A tyrosine sat in a loop at the end of a long helix, its ring lying among the leucines, isoleucines and valines of the binding site. It belonged to the target, a DNA-binding protein H-NS-like C-terminal domain-containing protein from Chromatiaceae, and facing it was a three-helix minibinder of 75 residues. Every structure and every statement about binding here came from prediction, with nothing measured.

Target sequence: MEYANLSVEEIQRQLDEAESKKTELKRLLETRREEGKDDIVQQVRDLIESNGYDYDEIIPLVAPKRRRGAGRKLSGDRQYKRYVDPDNSENVYVRGVLPGWMKKKMQEQGYDPSSKEDREAFKANSLREI

Starting binder, the first baseline: SYIEEIQRLARRMRRLPRRYRRKLFYMFLFVLRLYIAFKAAEIRGASREEQERLRRLLERALRDFERQIERYERQ

Predicted structure:
Amino acid sequence: MEYANLSVEEIQRQLDEAESKKTELKRLLETRREEGKDDIVQQVRDLIESNGYDYDEIIPLVAPKRRRGAGRKLSGDRQYKRYVDPDNSENVYVRGVLPGWMKKKMQEQGYDPSSKEDREAFKANSLREI
Amino acid sequence: SYIEEIQRLARRMRRLPRRYRRKLFYMFLFVLRLYIAFKAAEIRGASREEQERLRRLLERALRDFERQIERYERQ
């Protein structure tokens, strides 16, 4: 867009119009995002219930809870799963700071070791639970 | 679509004997978690790199879930 020949008044008017349009678009964007969230919730609810599960029982298992307060941890169960590297049975991970072998394998396979979601995906997909 | 694929795999999981369900159920929950994370990233307009990473994780989880279902179906 060419602005070089505009008067001060015209520049100010175009700035005002741009700001008004920006505000309108921000409001519309927020509305669309809320609609998108509702759509995801409905899609997930339909999937869960059509398979015979109770949505209210499943959702807490899928969505991580805040670790503050009561809900967290499950110490009474026996607990920590063990994950072994299928390529080297001496490489075992249970919990805590990631071992160097695990960081290396994550990086080699395209996972980000600093991402909780990537760590969970790597454990689920690339290690063997024993 | 991903939701339709998840639905098809969930139905196959439910037809398997109960003794296989513990591992498959956790894989199903993990796939759901990744689907929600991916769709949430789309909605909030996360970077293309973040969206693609989540999509890749979701697709890998779906493949692993399906392979484990197939393994149990052959038994």
């Amino acid at each position: 867009m060419e602005y070089a020949n505009l008067s001060v008044e015209e520049i100010q008017r175009q700035l005002d119009e741009a700001e008004s349009k920006k505000t309108e678009l921000k409001r519309l964007l927020e509305t669309r995002r809320e609609e998108g969230k509702d759509d995801i919730v409905q899609q997930v609810r339909d999937l869960i219930e059509s398979n015979g599960y109770d949505y209210d029982e499943i959702i807490p298992l899928v969505a991580p809870k805040r670790r503050r307060g009561a809900g967290r941890k499950l110490s009474g169960d026996r607990q920590y799963k063990r994950y072994v590297d299928p390529d080297n049975s001496e490489n075992v991970y249970v919990r805590g700071v990631l071992p160097g072998w695990m960081k290396k394998k994550m990086q080699e396979q395209g996972y980000d070791p600093s991402s909780k979601e990537d760590r969970e995906a790597f454990k689920a997909n690339s290690l063997r639970e024993i | 679509s991903y939701i339709e694929e998840i639905q098809r795999l969930a139905r196959r999981m439910r037809r398997l004997p109960r003794r296989y369900r513990r591992k498959l159920f956790y894989m199903f929950l993990f796939v759901l978690r990744l689907y929600i994370a991916f769709k949430a990233a789309e909605i909030r307009g996360a970077s293309r790199e973040e969206q693609e990473r989540l999509r890749r994780l979701l697709e890998r989880a779906l493949r692993d879930f399906e392979r484990q279902i197939e393994r149990y179906e052959r038994q």

Swaps always refer to the binder, and target residues are marked as such.

The first variant paired L32Q in helix 2 with R56E in helix 3, and computed binding went down sharply. No reliable pose emerged. L32 had rested against target V62, while R56 had no stable partner, so a polar amide on a greasy surface was the likelier culprit.

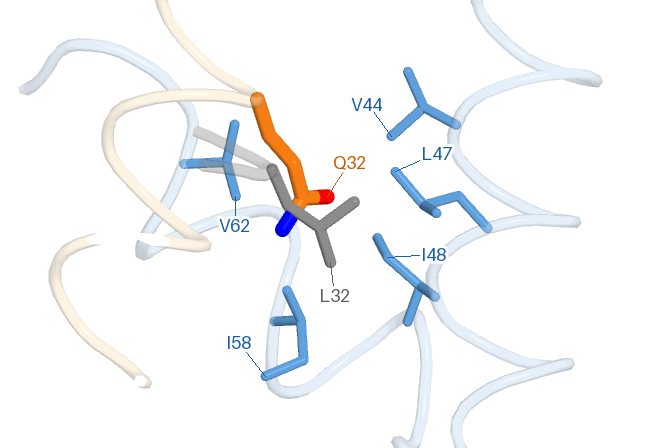
L32Q near target V44, I48 and V62, with the old side chain gray, the new one orange and target residues blue. Each close-up shows one of several predicted models, with close polar atoms joined by dashes; the description keeps to bonds found in a majority of the models.

With F28L, Y35R and I43E, all in helix 2, computed binding fell steeply. The complex could not be placed with confidence. F28 had only grazed the target, but Y35 had hydrogen-bonded to target Q43 and covered V44, and I43 had nestled among target R33, G36, K37 and I40. Charges probably suited these packing roles poorly.

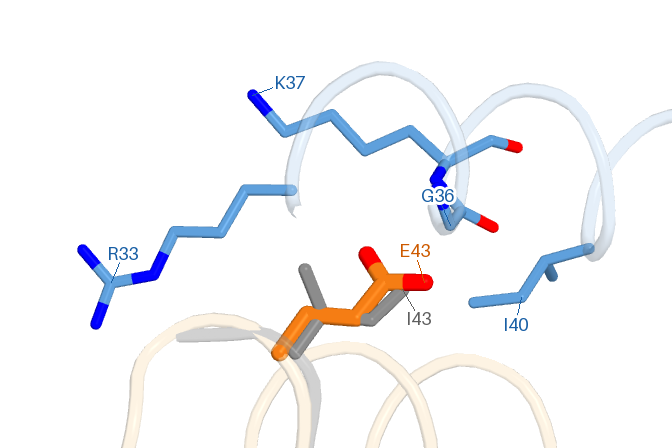
I43E laid onto the earlier pose, with target R33, G36, K37 and I40.

R11Y in helix 1 and R60Q in helix 3 left computed binding about level, and the baseline stayed. Either residue at position 11 merely brushed target N51. Q60 gave up the arginine's contact with target Y111, while a shifted pose brought binder M13 and F28 onto target Y53, perhaps in compensation.

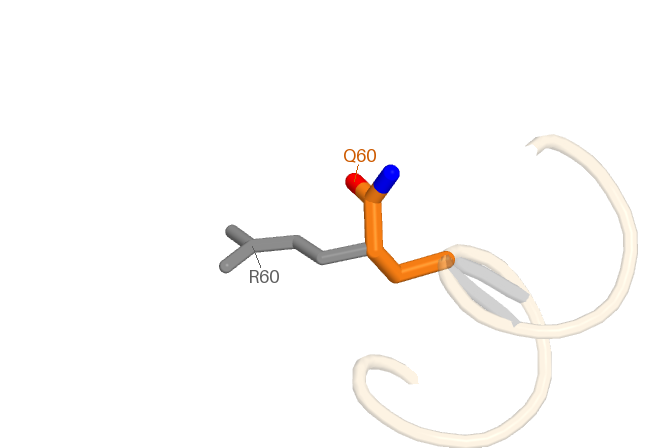
R60Q with the old binder laid onto the new pose and no target residue near enough to draw.

Computed binding went down for R11N, F25L and A61M, one swap in each helix. The pose was uncertain. R11 and A61 had been peripheral, whereas F25 had spanned target Y53, I58 and L61, a patch that leucine might have filled less well.

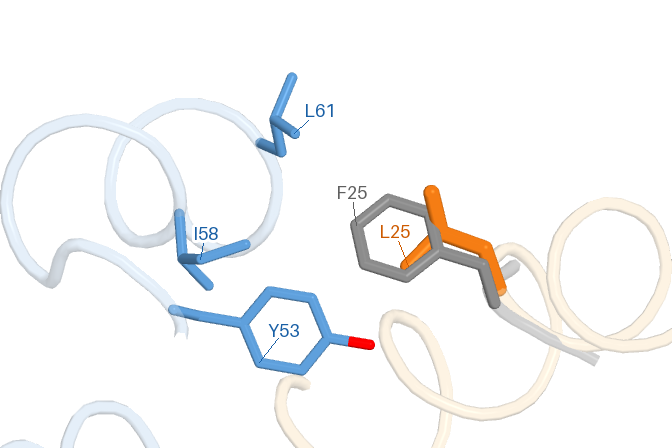
F25L laid onto the earlier pose, with target Y53, I58 and L61.

Next came F30H in helix 2 and L57F in helix 3. Computed binding went up, making this the baseline. Position 30 moved from target E120, A121 and A124 to Q109, and position 57 left target D118 for Y111 and A121. An aromatic ring plausibly suited those neighbors better than leucine had suited an aspartate, though neither swap was tested alone.

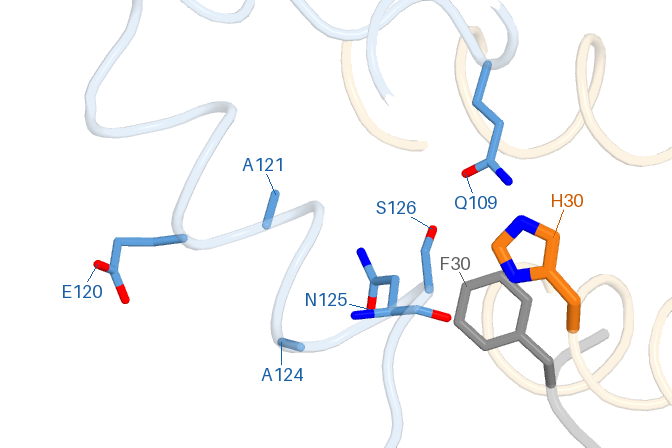
F30H with target Q109, E120, A121 and A124.

A10S in helix 1 with I43A sent computed binding far down. Position 10 remained marginal, but A43 scarcely reached target R33 and I40 and lost the backbone hydrogen bond to the former. A methyl group seemed too small there. Binder Q7 also lost its bonds to target S50 and N51.

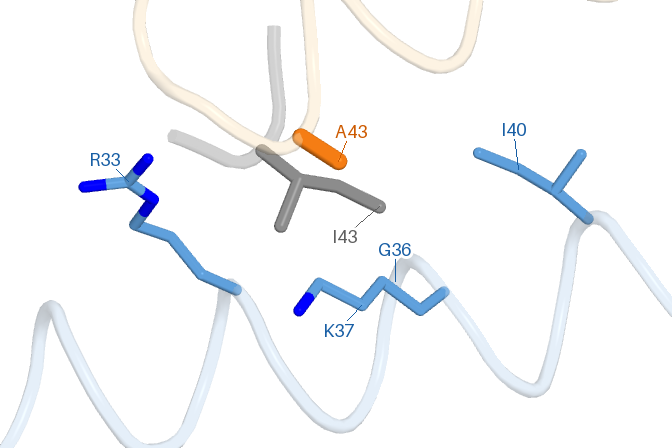
I43A with target R33, G36, K37 and I40.

Under Q7R and R14E in helix 1, plus R60V, computed binding declined. R7 kept the hydrogen bond to target S50 but not to N51. E14 traded target S50 and N51 for Y53, and V60 no longer reached target E108 or Q109. Weaker polar anchoring may have been the cost.

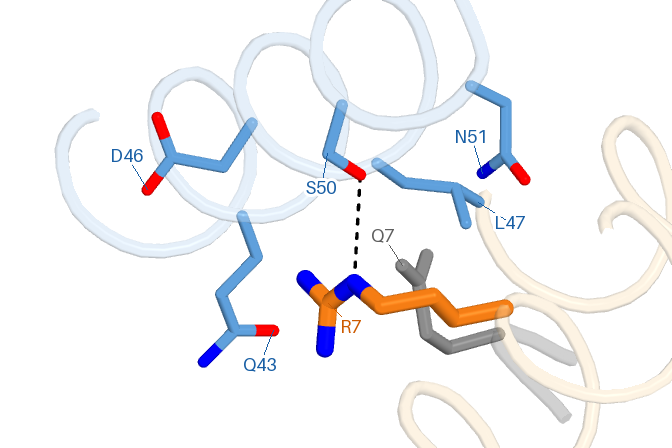
Q7R with target L47, S50 and N51.

The helix 2 swaps R33I, Y35F and R44K drove computed binding down heavily. No trustworthy pose remained. Binder R33 had bonded to the backbone of target L61, and Y35 to target Q43; neither replacement side chain could form hydrogen bonds. R44 had bound through its own backbone, which lysine could in principle preserve.

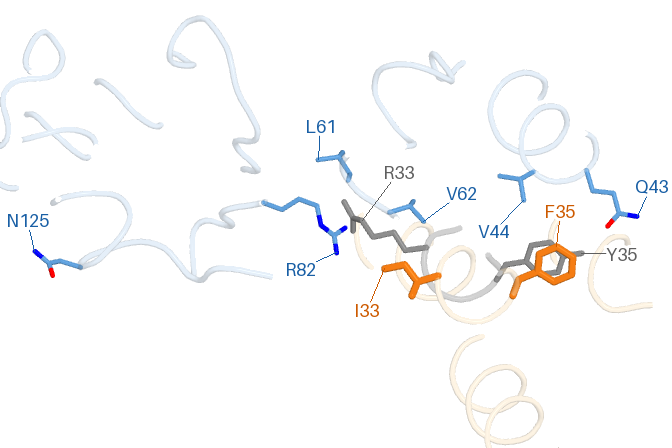
R33I and Y35F with target Q43, V44, L61 and V62.

Computed binding rose with I6L, Q7N and A10V in helix 1, and all were carried forward. L6 still lay against target L47. The shorter N7 kept only its bond to target N51, while V10 packed on that residue, which alanine had hardly reached. The pose shifted and binder L32 met target V44, suggesting a closer fit along this target helix.

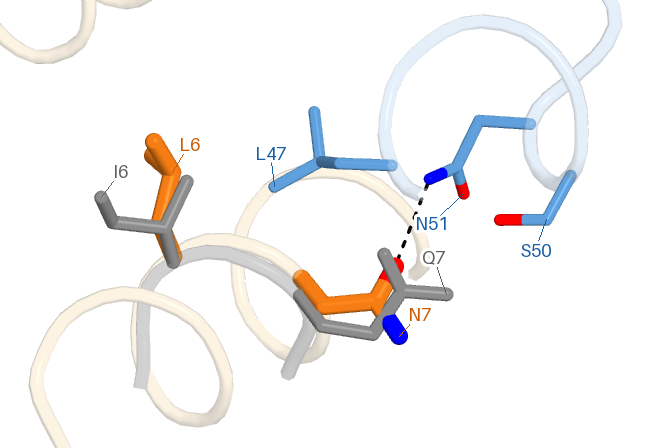
Q7N and I6L with target L47, S50 and N51.

A37R and V43's introduction through I43V, both in helix 2, raised computed binding and became the baseline. R37 only skimmed target G110. V43 held target R33 and G36 but released K37 and I40. These contacts did not explain the gain. It may have come from the shifted pose, in which binder K23 formed a salt bridge with target E129 and Y26 met target E117.

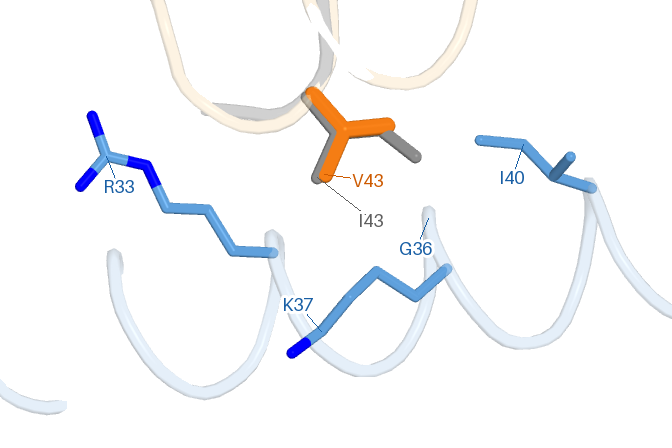
I43V with the old binder laid onto the new pose, beside target R33, G36, K37 and I40.

When helix 2 took Y26R and R33V, computed binding dropped. Y26 had lain across target E117, E120 and A121, yet arginine found no lasting partner despite the nearby acids. V33 retained target V62 but lost the salt bridges to target D112 and D118 and the hydrogen bonds to A63 and S115. Valine could apparently replace only the arginine's nonpolar stem.

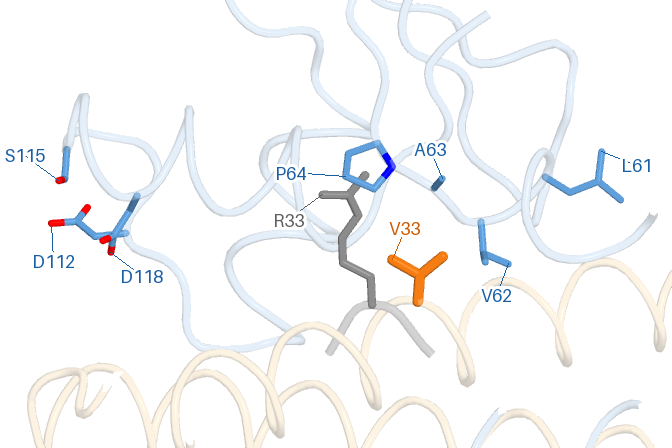
R33V with target V62, A63, D112, S115 and D118.

F25A and F28W in helix 2 brought a large fall in computed binding. The pose could not be resolved. F25 had covered target Y53 and I58, and F28 target L47. Alanine may have left a hollow, and the bulkier tryptophan may have crowded the adjoining surface.

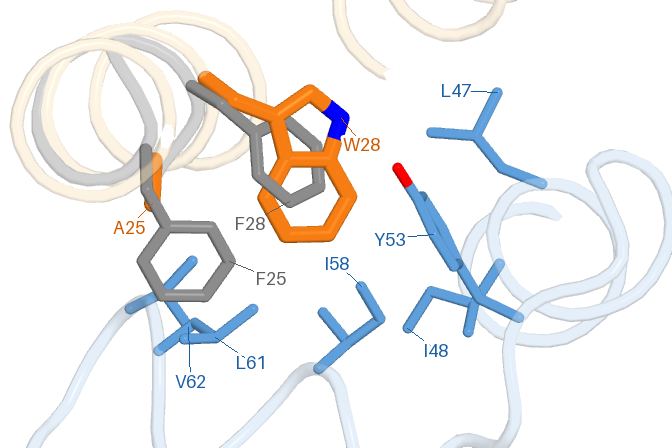
F28W and F25A with target L47, Y53, I58 and L61.

For N7S in helix 1 with H30W and K39Y in helix 2, computed binding went down a long way. S7 still bonded to target N51, and Y39 still touched target I40. The larger change was at position 30, where histidine had fitted among target Y111, D118 and A121 and hydrogen-bonded to D118. Tryptophan turned to target G110 and Y111, possibly too large for that niche.

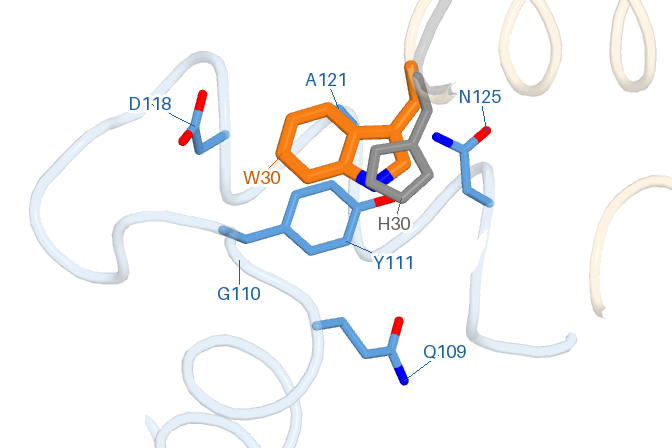
H30W with target G110, Y111, D118 and A121.

The neighboring swaps F25I and Y26F cut computed binding severely. I25 lost hold of target Y53 and I58, and F26 slid from target E117, E120 and A121 to A124 and N125. Binder H30's bond to target D118 also went. Hydrophobicity alone seemed insufficient at position 25, and the acidic surface may have preferred a ring with a hydroxyl at 26.

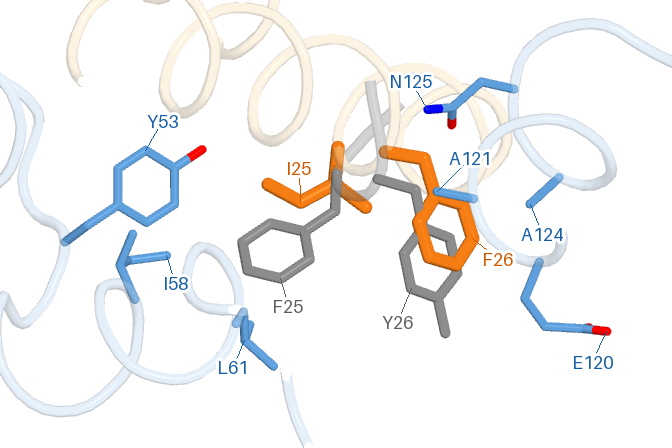
Y26F and F25I with target Y53, I58, E120, A121 and A124.

R14E in helix 1 and F57M in helix 3 lowered computed binding. E14 kept a hydrogen bond to target Y53 but lost the packing there and the bond to target N51's backbone, whose carbonyl would need a donor such as arginine. M57 touched target E108 and G110 but missed Q109, which the ring had covered.

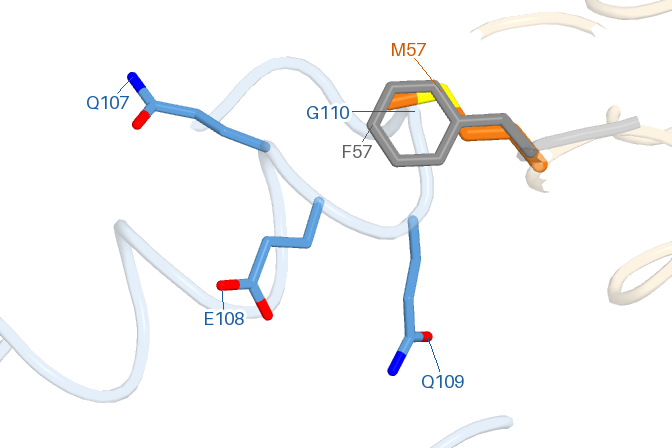
F57M with target E108, Q109 and G110.

Computed binding went down with V10A, H30N and R60Q, spread across the three helices. Each shortened a side chain: A10 drew back from target N51, N30 left the niche at target D118, and Q60 lost target Q109. Since R60Q had been tolerated earlier, the other swaps were more suspect, although the pose had since changed.

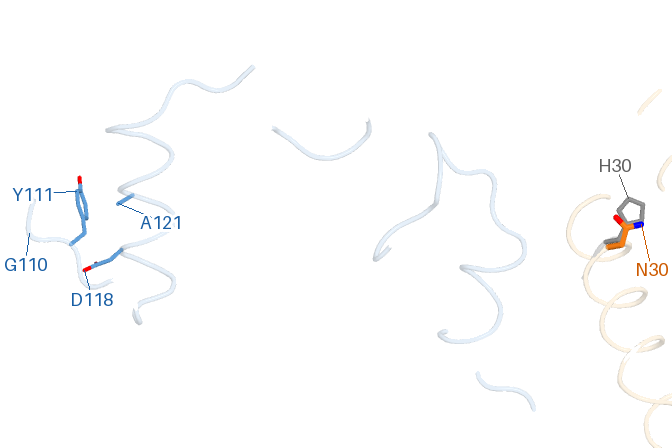
H30N with target Y111, D118 and A121.

After K23L, R33T and L34Q in helix 2, computed binding decreased. L23 could not keep the salt bridge to target E129, and T33 lost the arginine's polar network, barely reaching target V62. L34 had contributed little contact. The pose shifted and binder Y26 came away too, consistent with the charged residues having steadied this region.

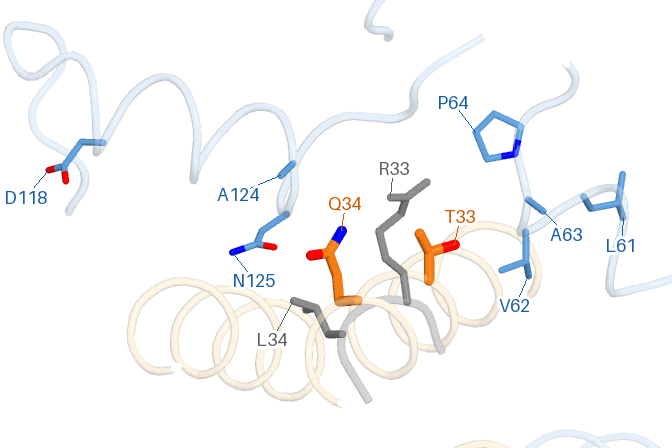
R33T and L34Q with target V62, A63, D118 and N125.

M27N, L29M and V43I in helix 2 lifted computed binding, and the variant became the baseline. N27 turned packing against target N125 into a hydrogen bond, amide to amide. M29 kept leucine's partners, target I58, L61, V62 and E117, and I43 regained target K37 and I40. Binder F25 and F28 added contacts with target L61 and Y53, respectively. Together these seemed to outweigh the loss of binder K23's salt bridge.

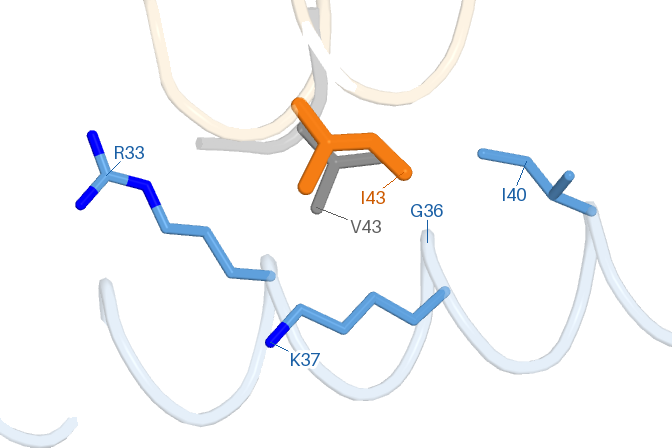
V43I with target R33, G36, K37 and I40.

That design was the best overall, with a confidently modelled interface and computed binding far above the start.

Final binder: SYIEELNRLVRRMRRLPRRYRRKLFYNFMHVLRLYIRFKAAEIRGASREEQERLRRFLERALRDFERQIERYERQ

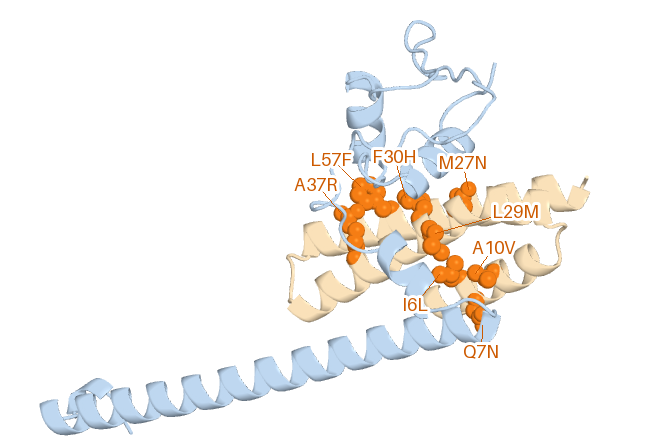
The final complex, with the target pale blue, the binder pale orange and the side chains that differ from the start as orange spheres.

Because swaps always came in groups, preferences at single positions remained inferences. The predictions favored a nonpolar face on binder helix 2, with F25, F28, M29 (or leucine), L32 and I36 covering target V44, L47, I48, Y53, I58, L61 and V62. Position 43 suited isoleucine or valine beside target R33 and G36, and Y35 supplied both packing and a hydrogen bond to target Q43.

Around that core, they favored binder R33 and H30 at target D118, Y26 across target E117 to A121, N27 at target N125, and F57 on target E108 to G110. Binder N7, V10 and R14 gathered around target N51. The changes to avoid, judging by computed binding, were losing the ring at 25, shortening arginine at 33, replacing histidine at 30 with tryptophan or asparagine, adding polarity at 32, removing tyrosine at 26 or 35, and placing glutamate at 14 or either glutamate or alanine at 43.